The target is a protease inhibitor I42 family protein from an unclassified Roseateles, possibly a single domain of it.

Target sequence: MRLKFEAGKPFELKLGSAPSTGYLWEPLTPPAGLRVSELAMEQVAAPSPGDGGQQVFQVLADKPGHYVLAFQYKRRWEREPIETRVIELDLY

Starting nanobody, numbered sequentially along the chain: QVQLQESGGGLVQPGGSLRLSCAASGLTVSTADTGWFRQAPGKEREFVAMILKNGDDTDYADSVKGRFTISRDNGKNTVYLQMDSLKPEDTAVYYCAADRIVSLDYRDPQYWSSWGQGTQVTVSS

Here is the predicted structure of the unmutated complex.
């Protein structure tokens, strides 16, 4: 999946999860120049009608470029994820 | 407050075409992801198409690829769904949806925060 965003401005991504099962999305180490942090529910600006199972991540790149961001869907105490998502980011 | 208004539905013969419009107010379509979903009688609401706010990237359900085209007109604050080569299986109520935060699970209707009222599309001879 390839997404385009403006560099120098933070943007947000949502991923669906089932936290009652212990499975959560965790970002893999981002490439240099890309910062990723998870937002708490109270920090989300636009509520969704789906009301239980999503995580929101804030992303910022200081410079334009092509970046690859990956997330793993796993329990924190387990080594292997059950799903991995890879996103290509074209920042302009 | 966000309002989405669909129009352009109707009755059409198989092989025909329709163009749906989704006019937005309270939200600027260039700053939000917009999508189309549909719901046939007795079925769950299903993903049809989406267009991202940045870069105009699009995605389609496999069942409509090559027949349907989503587009955006920022000057009219409107998103369109051009539906060509219509089939009886395309008969449904079509809904416009919008969200300011892109979801990687955008094919799931529960992750969209704003919805229109729907427009009926009927494909029948």
């Amino acid at each position: 999946m390839r997404l385009k965003f403006e560099a120098g401005k933070p943007f947000e991504l949502k991923l669906g999860s089932a936290p009652s099962t212990g499975y959560l999305w965790e970002p893999l180490t981002p490439p240099a120049g890309l910062r990723v942090s998870e937002l708490a529910m109270e920090q989300v600006a636009a509520p969704s009608p789906g009301d239980g199972g999503q995580q929101v991540f804030q992303v910022l790149a200081d410079k334009p470029g092509h970046y690859v961001l990956a997330f793993q869907y796993k329990r924190r105490w387990e080594r292997e994820p059950i799903e991995t998502r890879v996103i290509e980011l074209d920042l302009y | 407050q966000v309002q989405l208004q669909e129009s352009g539905g109707g009755l059409v013969q198989p092989g025909g075409s329709l163009r749906l419009s989704c006019a937005a107010s309270g939200l600027t379509v260039s700053t939000a992801d917009t999508g189309w979903f549909r719901q046939a009688p007795g079925k769950e609401r299903e993903f049809v198409a989406m267009i991202l706010k940045n870069g105009d990237d699009t995605d389609y359900a496999d069942s409509v690829k090559g027949r349907f085209t989503i587009s955006r007109d920022n000057g009219k604050n409107t998103v369109y769904l051009q539906m060509d080569s219509l089939k009886p299986e395309d008969t449904a109520v079509y809904y416009c949806a919008a969200d300011r935060i892109v979801s990687l699970d955008y094919r799931d209707p529960q992750y969209w925060s704003s919805w229109g009222q729907g427009t009926q599309v009927t494909v029948s001879s």

All structures and outcomes described here were computed, and none was measured in an experiment.

## Candidate 1

Three CDR3 swaps came together: valine 102 to isoleucine, serine 103 to threonine and leucine 104 to methionine. Val102 had rested on target Leu13, Ser103 on target Lys14, and Leu104 on target Leu15 and Ile87. Val102 and Leu104 also paired backbone to backbone with that lysine.

The candidate was a far poorer predicted binder, with no reliable pose. Even conservative swaps may disturb such a closely paired stretch, though none could be blamed individually.

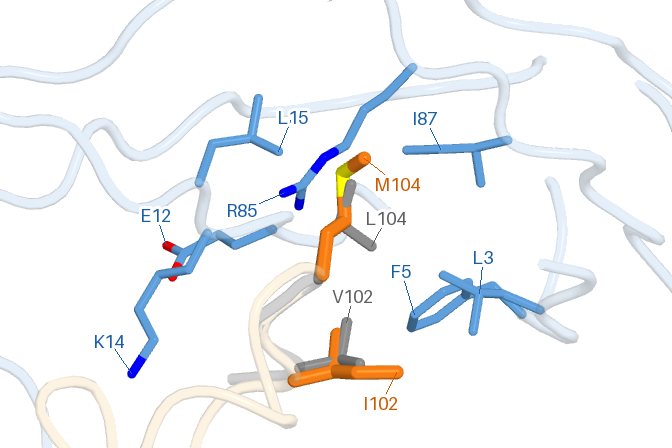
Leucine 104 to methionine and valine 102 to isoleucine near target Leu3, Lys14 and Leu15, with old side chains gray, new ones orange and target residues blue. Here and below, any dashes link polar atoms that lie close in one sampled model; some don't hold up in repeat predictions, and the text doesn't count them.

## Candidate 2

The swaps were asparagine 54 to glycine and glycine 55 to serine in CDR2, plus tryptophan 112 to tyrosine in CDR3. Only Asn54 had held a steady contact, lying against target Lys4 and hydrogen-bonding to its backbone.

This combination underperformed badly in silico and could not be placed with confidence. Moving the glycine may have reshaped CDR2, or Trp112 may have supported the nanobody's own structure.

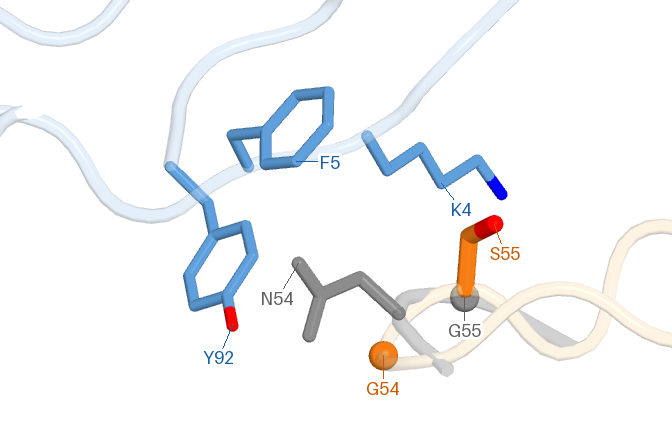
Asparagine 54 to glycine and glycine 55 to serine, overlaid on the working design's pose near target Lys4 and Phe5.

## Candidate 3

Leucine 104 to tyrosine was paired with tyrosine 111 to asparagine. Leu104 had sat against target Leu15 and Ile87, and Tyr111 against target Gly16 and Gln54.

The pair was predicted to diminish binding sharply, and no dependable pose emerged. A polar-tipped ring may fit poorly among those aliphatic residues, but the second swap clouded the interpretation.

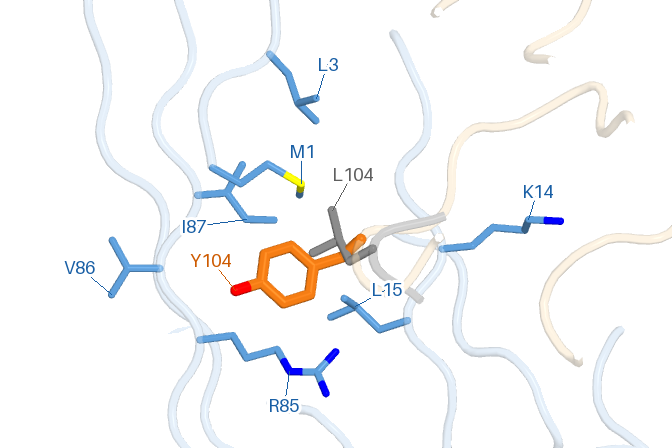
Leucine 104 to tyrosine near target Leu15, Arg85 and Ile87.

## Candidate 4

Asparagine 54 to serine was tested alone, replacing the side chain that hydrogen-bonded to the backbone of target Lys4.

Predicted binding was essentially unchanged, and the starting nanobody remained the working design. Ser54 only grazed target Lys4, which suggested that the asparagine's hydrogen bond was dispensable.

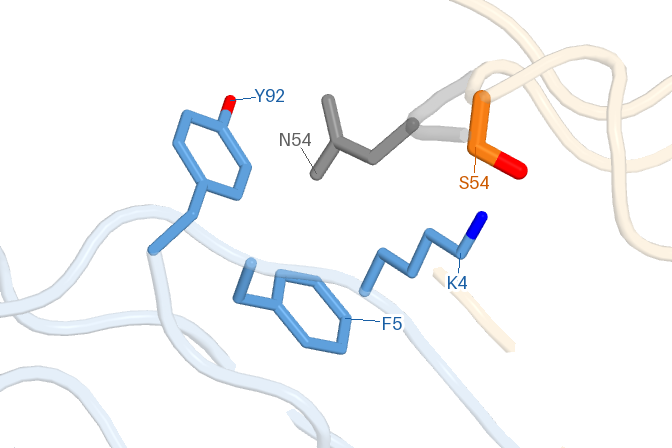
Asparagine 54 to serine beside target Lys4, Phe5 and Tyr92.

## Candidate 5

The single swap aspartate 99 to glycine removed a CDR3 carboxylate that had formed a salt bridge with target Lys14.

The result was a much poorer predicted binder without a convincing pose. The charge pair probably anchored the loop, although glycine's flexibility could also have loosened it.

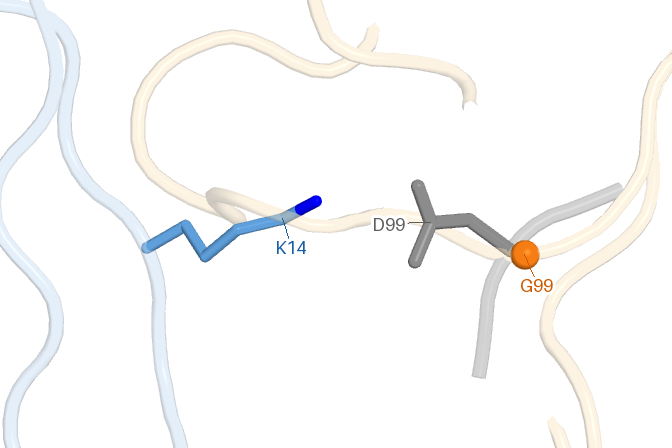
Aspartate 99 to glycine, overlaid on the working design's pose beside target Lys14.

## Candidate 6

Asparagine 54 to serine returned, joined by valine 102 to aspartate and serine 113 to aspartate. The old residues had touched target Lys4, Leu13 and Ser48, respectively.

The candidate underperformed by a wide margin in silico, and its placement was uncertain. Since Ser54 alone had been tolerated, suspicion fell on the aspartates. A charge at 102, against a hydrophobic leucine, was plausibly costly.

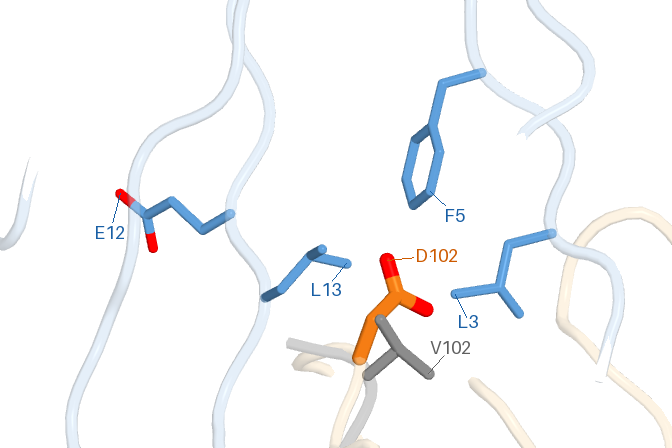
Valine 102 to aspartate near target Leu3, Phe5, Glu12 and Leu13.

## Candidate 7

Asparagine 54 to leucine and serine 113 to arginine altered the residues lying against target Lys4 and Ser48.

Together they were predicted to diminish binding greatly, leaving no trustworthy pose. Either small polar site may have been ill suited to a bulkier occupant.

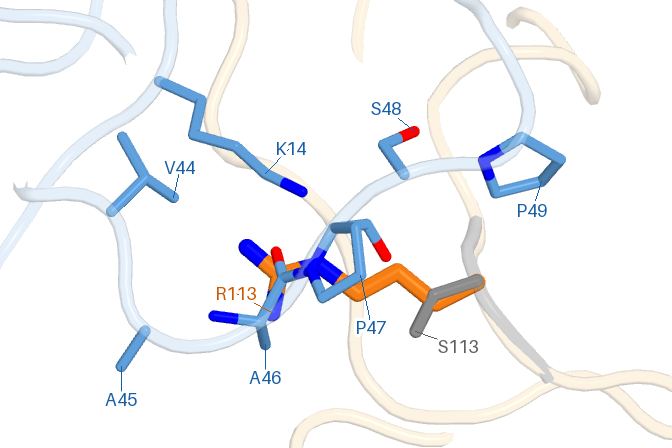
Serine 113 to arginine, overlaid on the working design's pose near target Pro47, Ser48 and Pro49.

## Candidate 8

Isoleucine 101 to aspartate came with glutamine 110 to leucine. Ile101 had lain along target Glu12, Leu13 and Lys14, whereas Gln110 only brushed target Gly50.

This was a far poorer predicted binder, with no settled pose. Asp101 seemed the likelier cause, since it gave up nonpolar packing and put a negative charge near target Glu12.

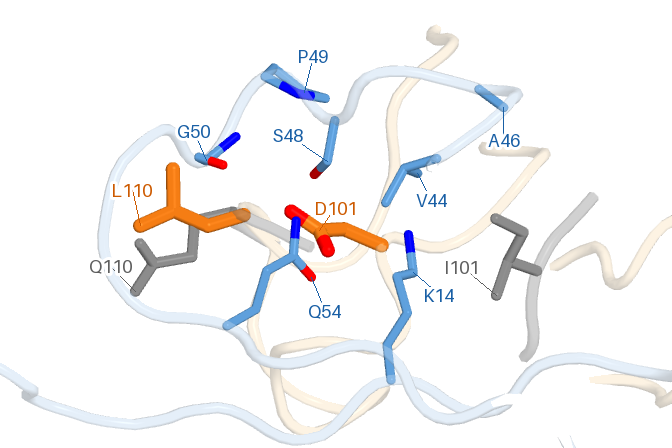
Isoleucine 101 to aspartate and glutamine 110 to leucine, overlaid on the working design's pose near target Lys14 and Gly50.

## Candidate 9

This candidate combined glycine 55 to aspartate, isoleucine 101 to glycine and serine 113 to valine. Gly55 had no persistent partner, Ile101 covered target Glu12 through Lys14, and Ser113 met target Ser48.

It underperformed heavily in silico and yielded no credible complex. Stripping away the isoleucine side chain was a plausible cause, though the other swaps may have contributed.

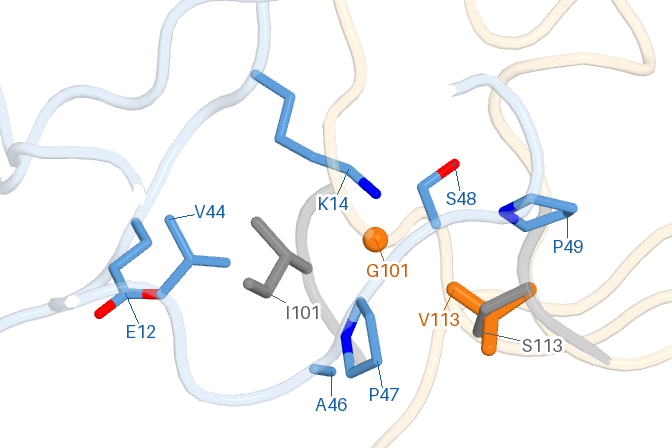
Isoleucine 101 to glycine and serine 113 to valine, overlaid on the working design's pose near target Glu12, Lys14 and Ser48.

## Candidate 10

Leucine 52 to valine shortened a CDR2 side chain that had leaned on target Leu3.

The swap was predicted to boost binding, and this became the working design. Val52 now touched target Met1, while the binder's Lys53 gained target Phe5 and its Val102 gained target Leu3 and Phe5. The smaller side chain apparently let both loops settle closer to the target's N-terminal strand.

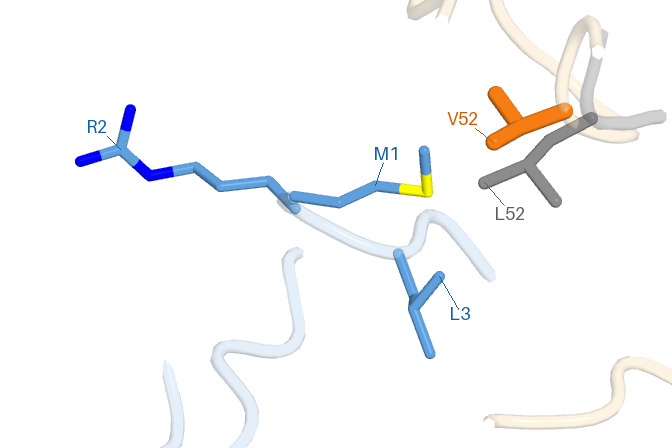
Leucine 52 to valine beside target Met1, Arg2 and Leu3.

## Candidate 11

CDR2 received lysine 53 to aspartate, asparagine 54 to phenylalanine and aspartate 59 to serine. Lys53 had rested on target Phe5 and Asn54 on target Lys4, while Asp59 skimmed target Met1.

The trio made a much poorer predicted binder with no well-defined pose. Aspartate would offer the phenyl ring little nonpolar surface, and Phe54 may have crowded the strand.

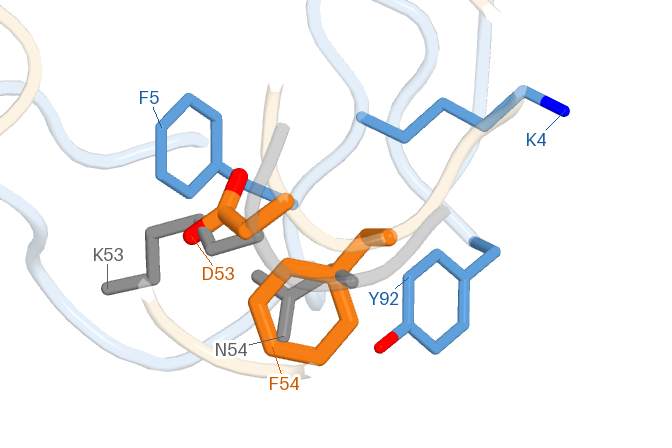
Asparagine 54 to phenylalanine and lysine 53 to aspartate near target Lys4 and Phe5.

## Candidate 12

The swaps were aspartate 99 to threonine, serine 103 to aspartate and serine 113 to glutamate. Asp99 and Ser103 had both engaged target Lys14, and Ser113 lightly touched target Ser48 and Pro49.

They were predicted to diminish binding severely, and no pose was convincing. New carboxylates elsewhere apparently could not replace the salt bridge from 99, or brought penalties of their own.

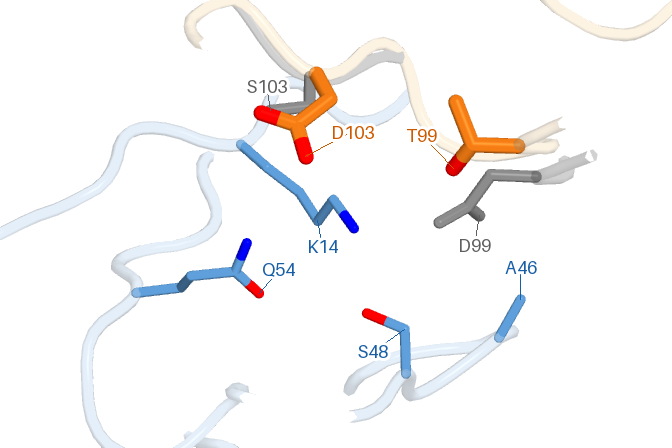
Serine 103 to aspartate and aspartate 99 to threonine near target Lys14 and Ser48.

## Candidate 13

Leucine 104 to phenylalanine accompanied aspartate 105 to asparagine. Leu104 had nestled against target Leu15 and Ile87, while Asp105 formed a salt bridge with target Arg85 and a hydrogen bond to the backbone of target Gly16.

The candidate greatly underperformed in silico and lacked a reliable pose. Neutralizing Asp105 would forfeit the charge pair, though the ring at 104 could also have mattered.

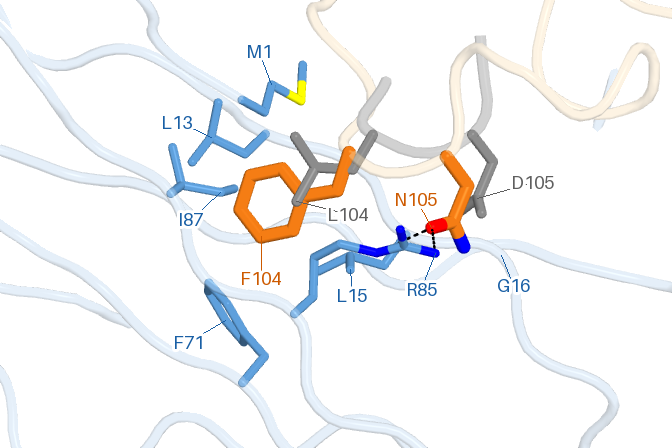
Leucine 104 to phenylalanine and aspartate 105 to asparagine near target Leu15, Gly16, Arg85 and Ile87.

## Candidate 14

Aspartate 57 to lysine, aspartate 99 to threonine and leucine 104 to isoleucine came together. Asp57 had grazed target Met1 and Arg2, Asp99 had paired with target Lys14, and Leu104 had met target Leu15 and Ile87.

A far poorer predicted binder resulted, with its placement unresolved. Losing the Asp99 salt bridge may have been enough, as candidate 5 suggested.

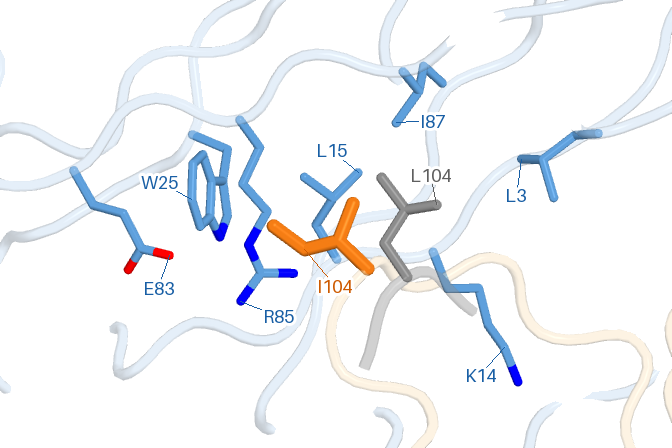
Leucine 104 to isoleucine, overlaid on the working design's pose near target Leu15, Arg85 and Ile87.

## Candidate 15

Aspartate 33 to serine in CDR1 was combined with valine 102 to glutamine. Asp33 had no steady target contact, while Val102 touched target Leu3, Phe5 and Leu13.

The candidate outperformed the working design in silico and replaced it. Gln102 kept the backbone pairing with target Lys14 and the packing on Leu3 and Leu13, trading Phe5 for Met1. The binder's Leu104 also reached target Met1, although its Asn54 stopped packing against target Lys4. Glutamine's long, uncharged side chain may have suited this spot better than isoleucine or aspartate, but Ser33, still away from the target, could have helped indirectly.

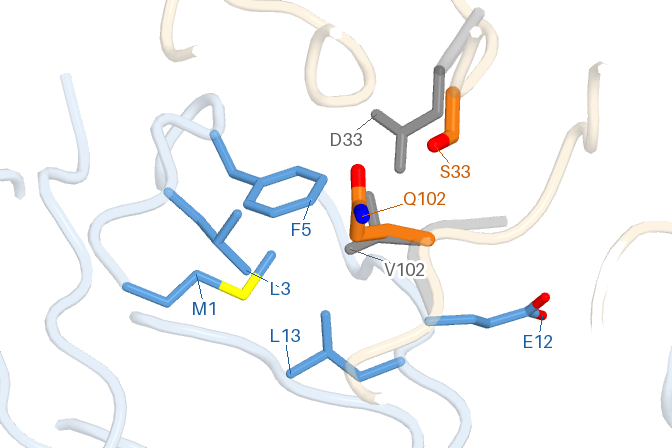
Valine 102 to glutamine and aspartate 33 to serine, with target Met1, Leu3, Phe5 and Leu13.

## Candidate 16

Isoleucine 101 to leucine moved the branch point of the side chain lying along target Glu12, Leu13 and Lys14.

The swap was predicted to diminish binding and was not kept. Leu101 retained target Glu12 and Lys14 but lost Leu13. Isoleucine's shape therefore seemed to matter as well as its hydrophobicity, perhaps because β-branching favors an extended backbone.

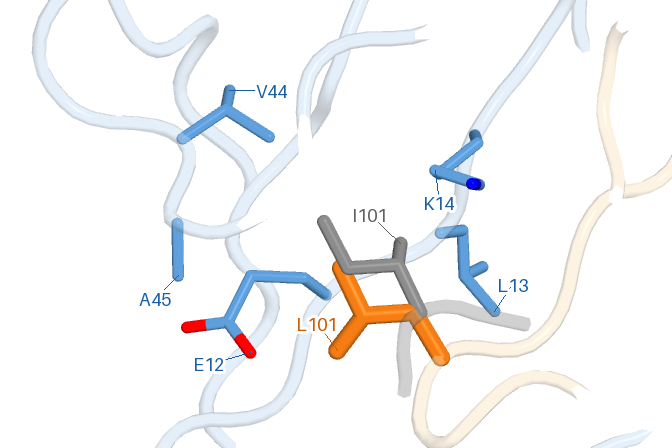
Isoleucine 101 to leucine beside target Glu12, Leu13 and Lys14.

## Candidate 17

The swaps were lysine 53 to proline, glycine 55 to serine and tyrosine 111 to serine. Lys53 had touched target Phe5, Gly55 had no steady partner, and Tyr111 lay on target Gly16 and Gln54.

This was a better predicted binder and became the working design. Pro53 kept target Phe5, Ser55 packed against target Lys4, and Asn54 regained its packing there. Ser111 gave up the tyrosine's contacts but hydrogen-bonded through its backbone to target Lys14. Proline may have stiffened CDR2, though the credit could not be divided. Ser55 had also appeared in candidate 2, so that loss probably reflected its companions or context.

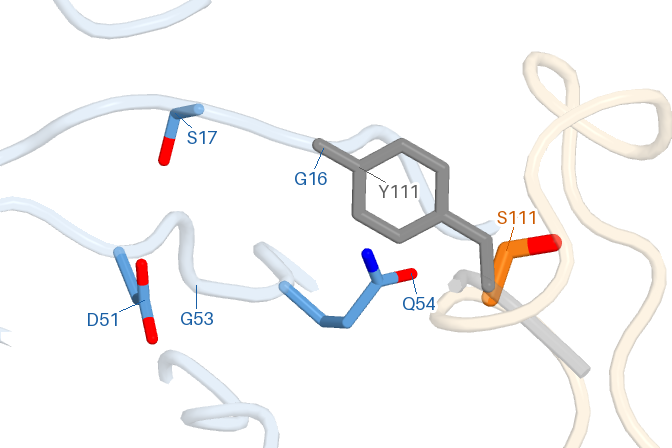
Tyrosine 111 to serine near target Gly16, Ser17 and Gln54.

## Candidate 18

Serine 55 to alanine was paired with leucine 104 to tryptophan. Ser55 had touched target Lys4, while Leu104 sat among target Met1, Leu15, Phe71 and Ile87 and hydrogen-bonded through its backbone to target Arg85.

The candidate underperformed in silico and was set aside. Ala55 still met target Lys4. Trp104 kept target Met1, Ile87 and the Lys14 backbone pairing, but exchanged Leu15 and Phe71 for Arg85 and Val86 and lost the hydrogen bond to Arg85. The binder's Gln102 also lost target Met1. The indole was probably too large to sit where leucine had, though the swaps were not separated.

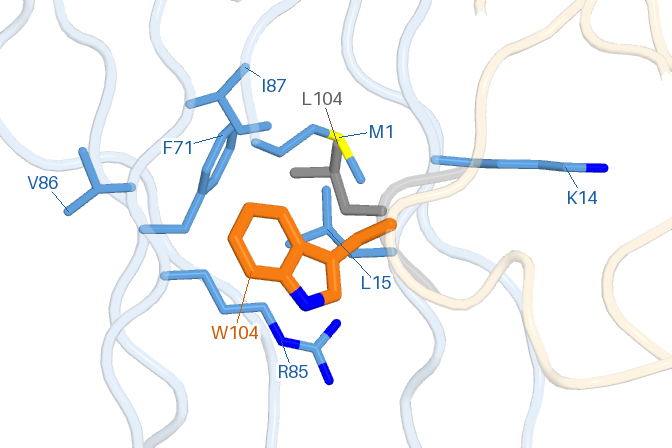
Leucine 104 to tryptophan among target Leu15, Phe71, Arg85, Val86 and Ile87.

## What the predictions favored

Candidate 17 was the best overall, a far better predicted binder than the start, with a confidently modelled interface. It carried Ser33, Val52, Pro53, Ser55, Gln102 and Ser111.

Final sequence: QVQLQESGGGLVQPGGSLRLSCAASGLTVSTASTGWFRQAPGKEREFVAMIVPNSDDTDYADSVKGRFTISRDNGKNTVYLQMDSLKPEDTAVYYCAADRIQSLDYRDPQSWSSWGQGTQVTVSS

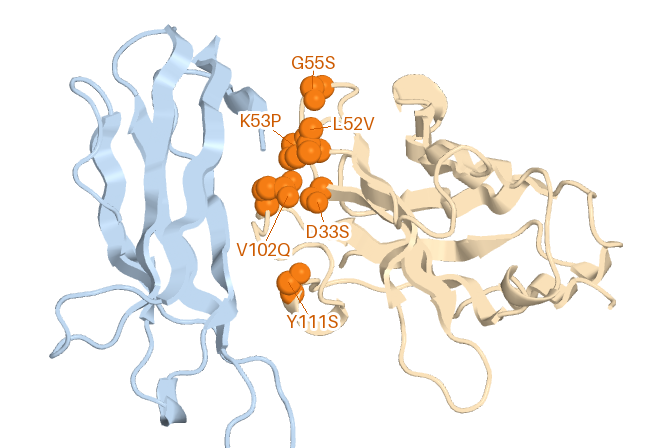
The whole final complex, with the target pale blue, the binder pale orange and side chains that differ from the start as orange spheres.

The predictions favored a CDR3 whose backbone paired with target Lys14 at positions 102 and 104, flanked by Asp99 and Asp105 in salt bridges to target Lys14 and Arg85. Between these acids, they favored isoleucine at 101, an uncharged glutamine at 102, a small serine at 103 and leucine at 104 for the hydrophobic patch around target Leu15, Phe71 and Ile87. The binder's Tyr106 covered target Met1, and position 111 did not need a ring.

In CDR2, they favored compact residues against target Leu3, Lys4 and Phe5: valine at 52, proline at 53, asparagine or serine at 54, and serine at 55.

The swaps to avoid most clearly were removing Asp99 and reshaping Ile101, each predicted to be costly on its own. Added acids at 101 to 103, bulk at 54, and any replacement of Leu104, Asp105 or Ser113 also accompanied poorer predicted binding, but were only tested alongside other swaps.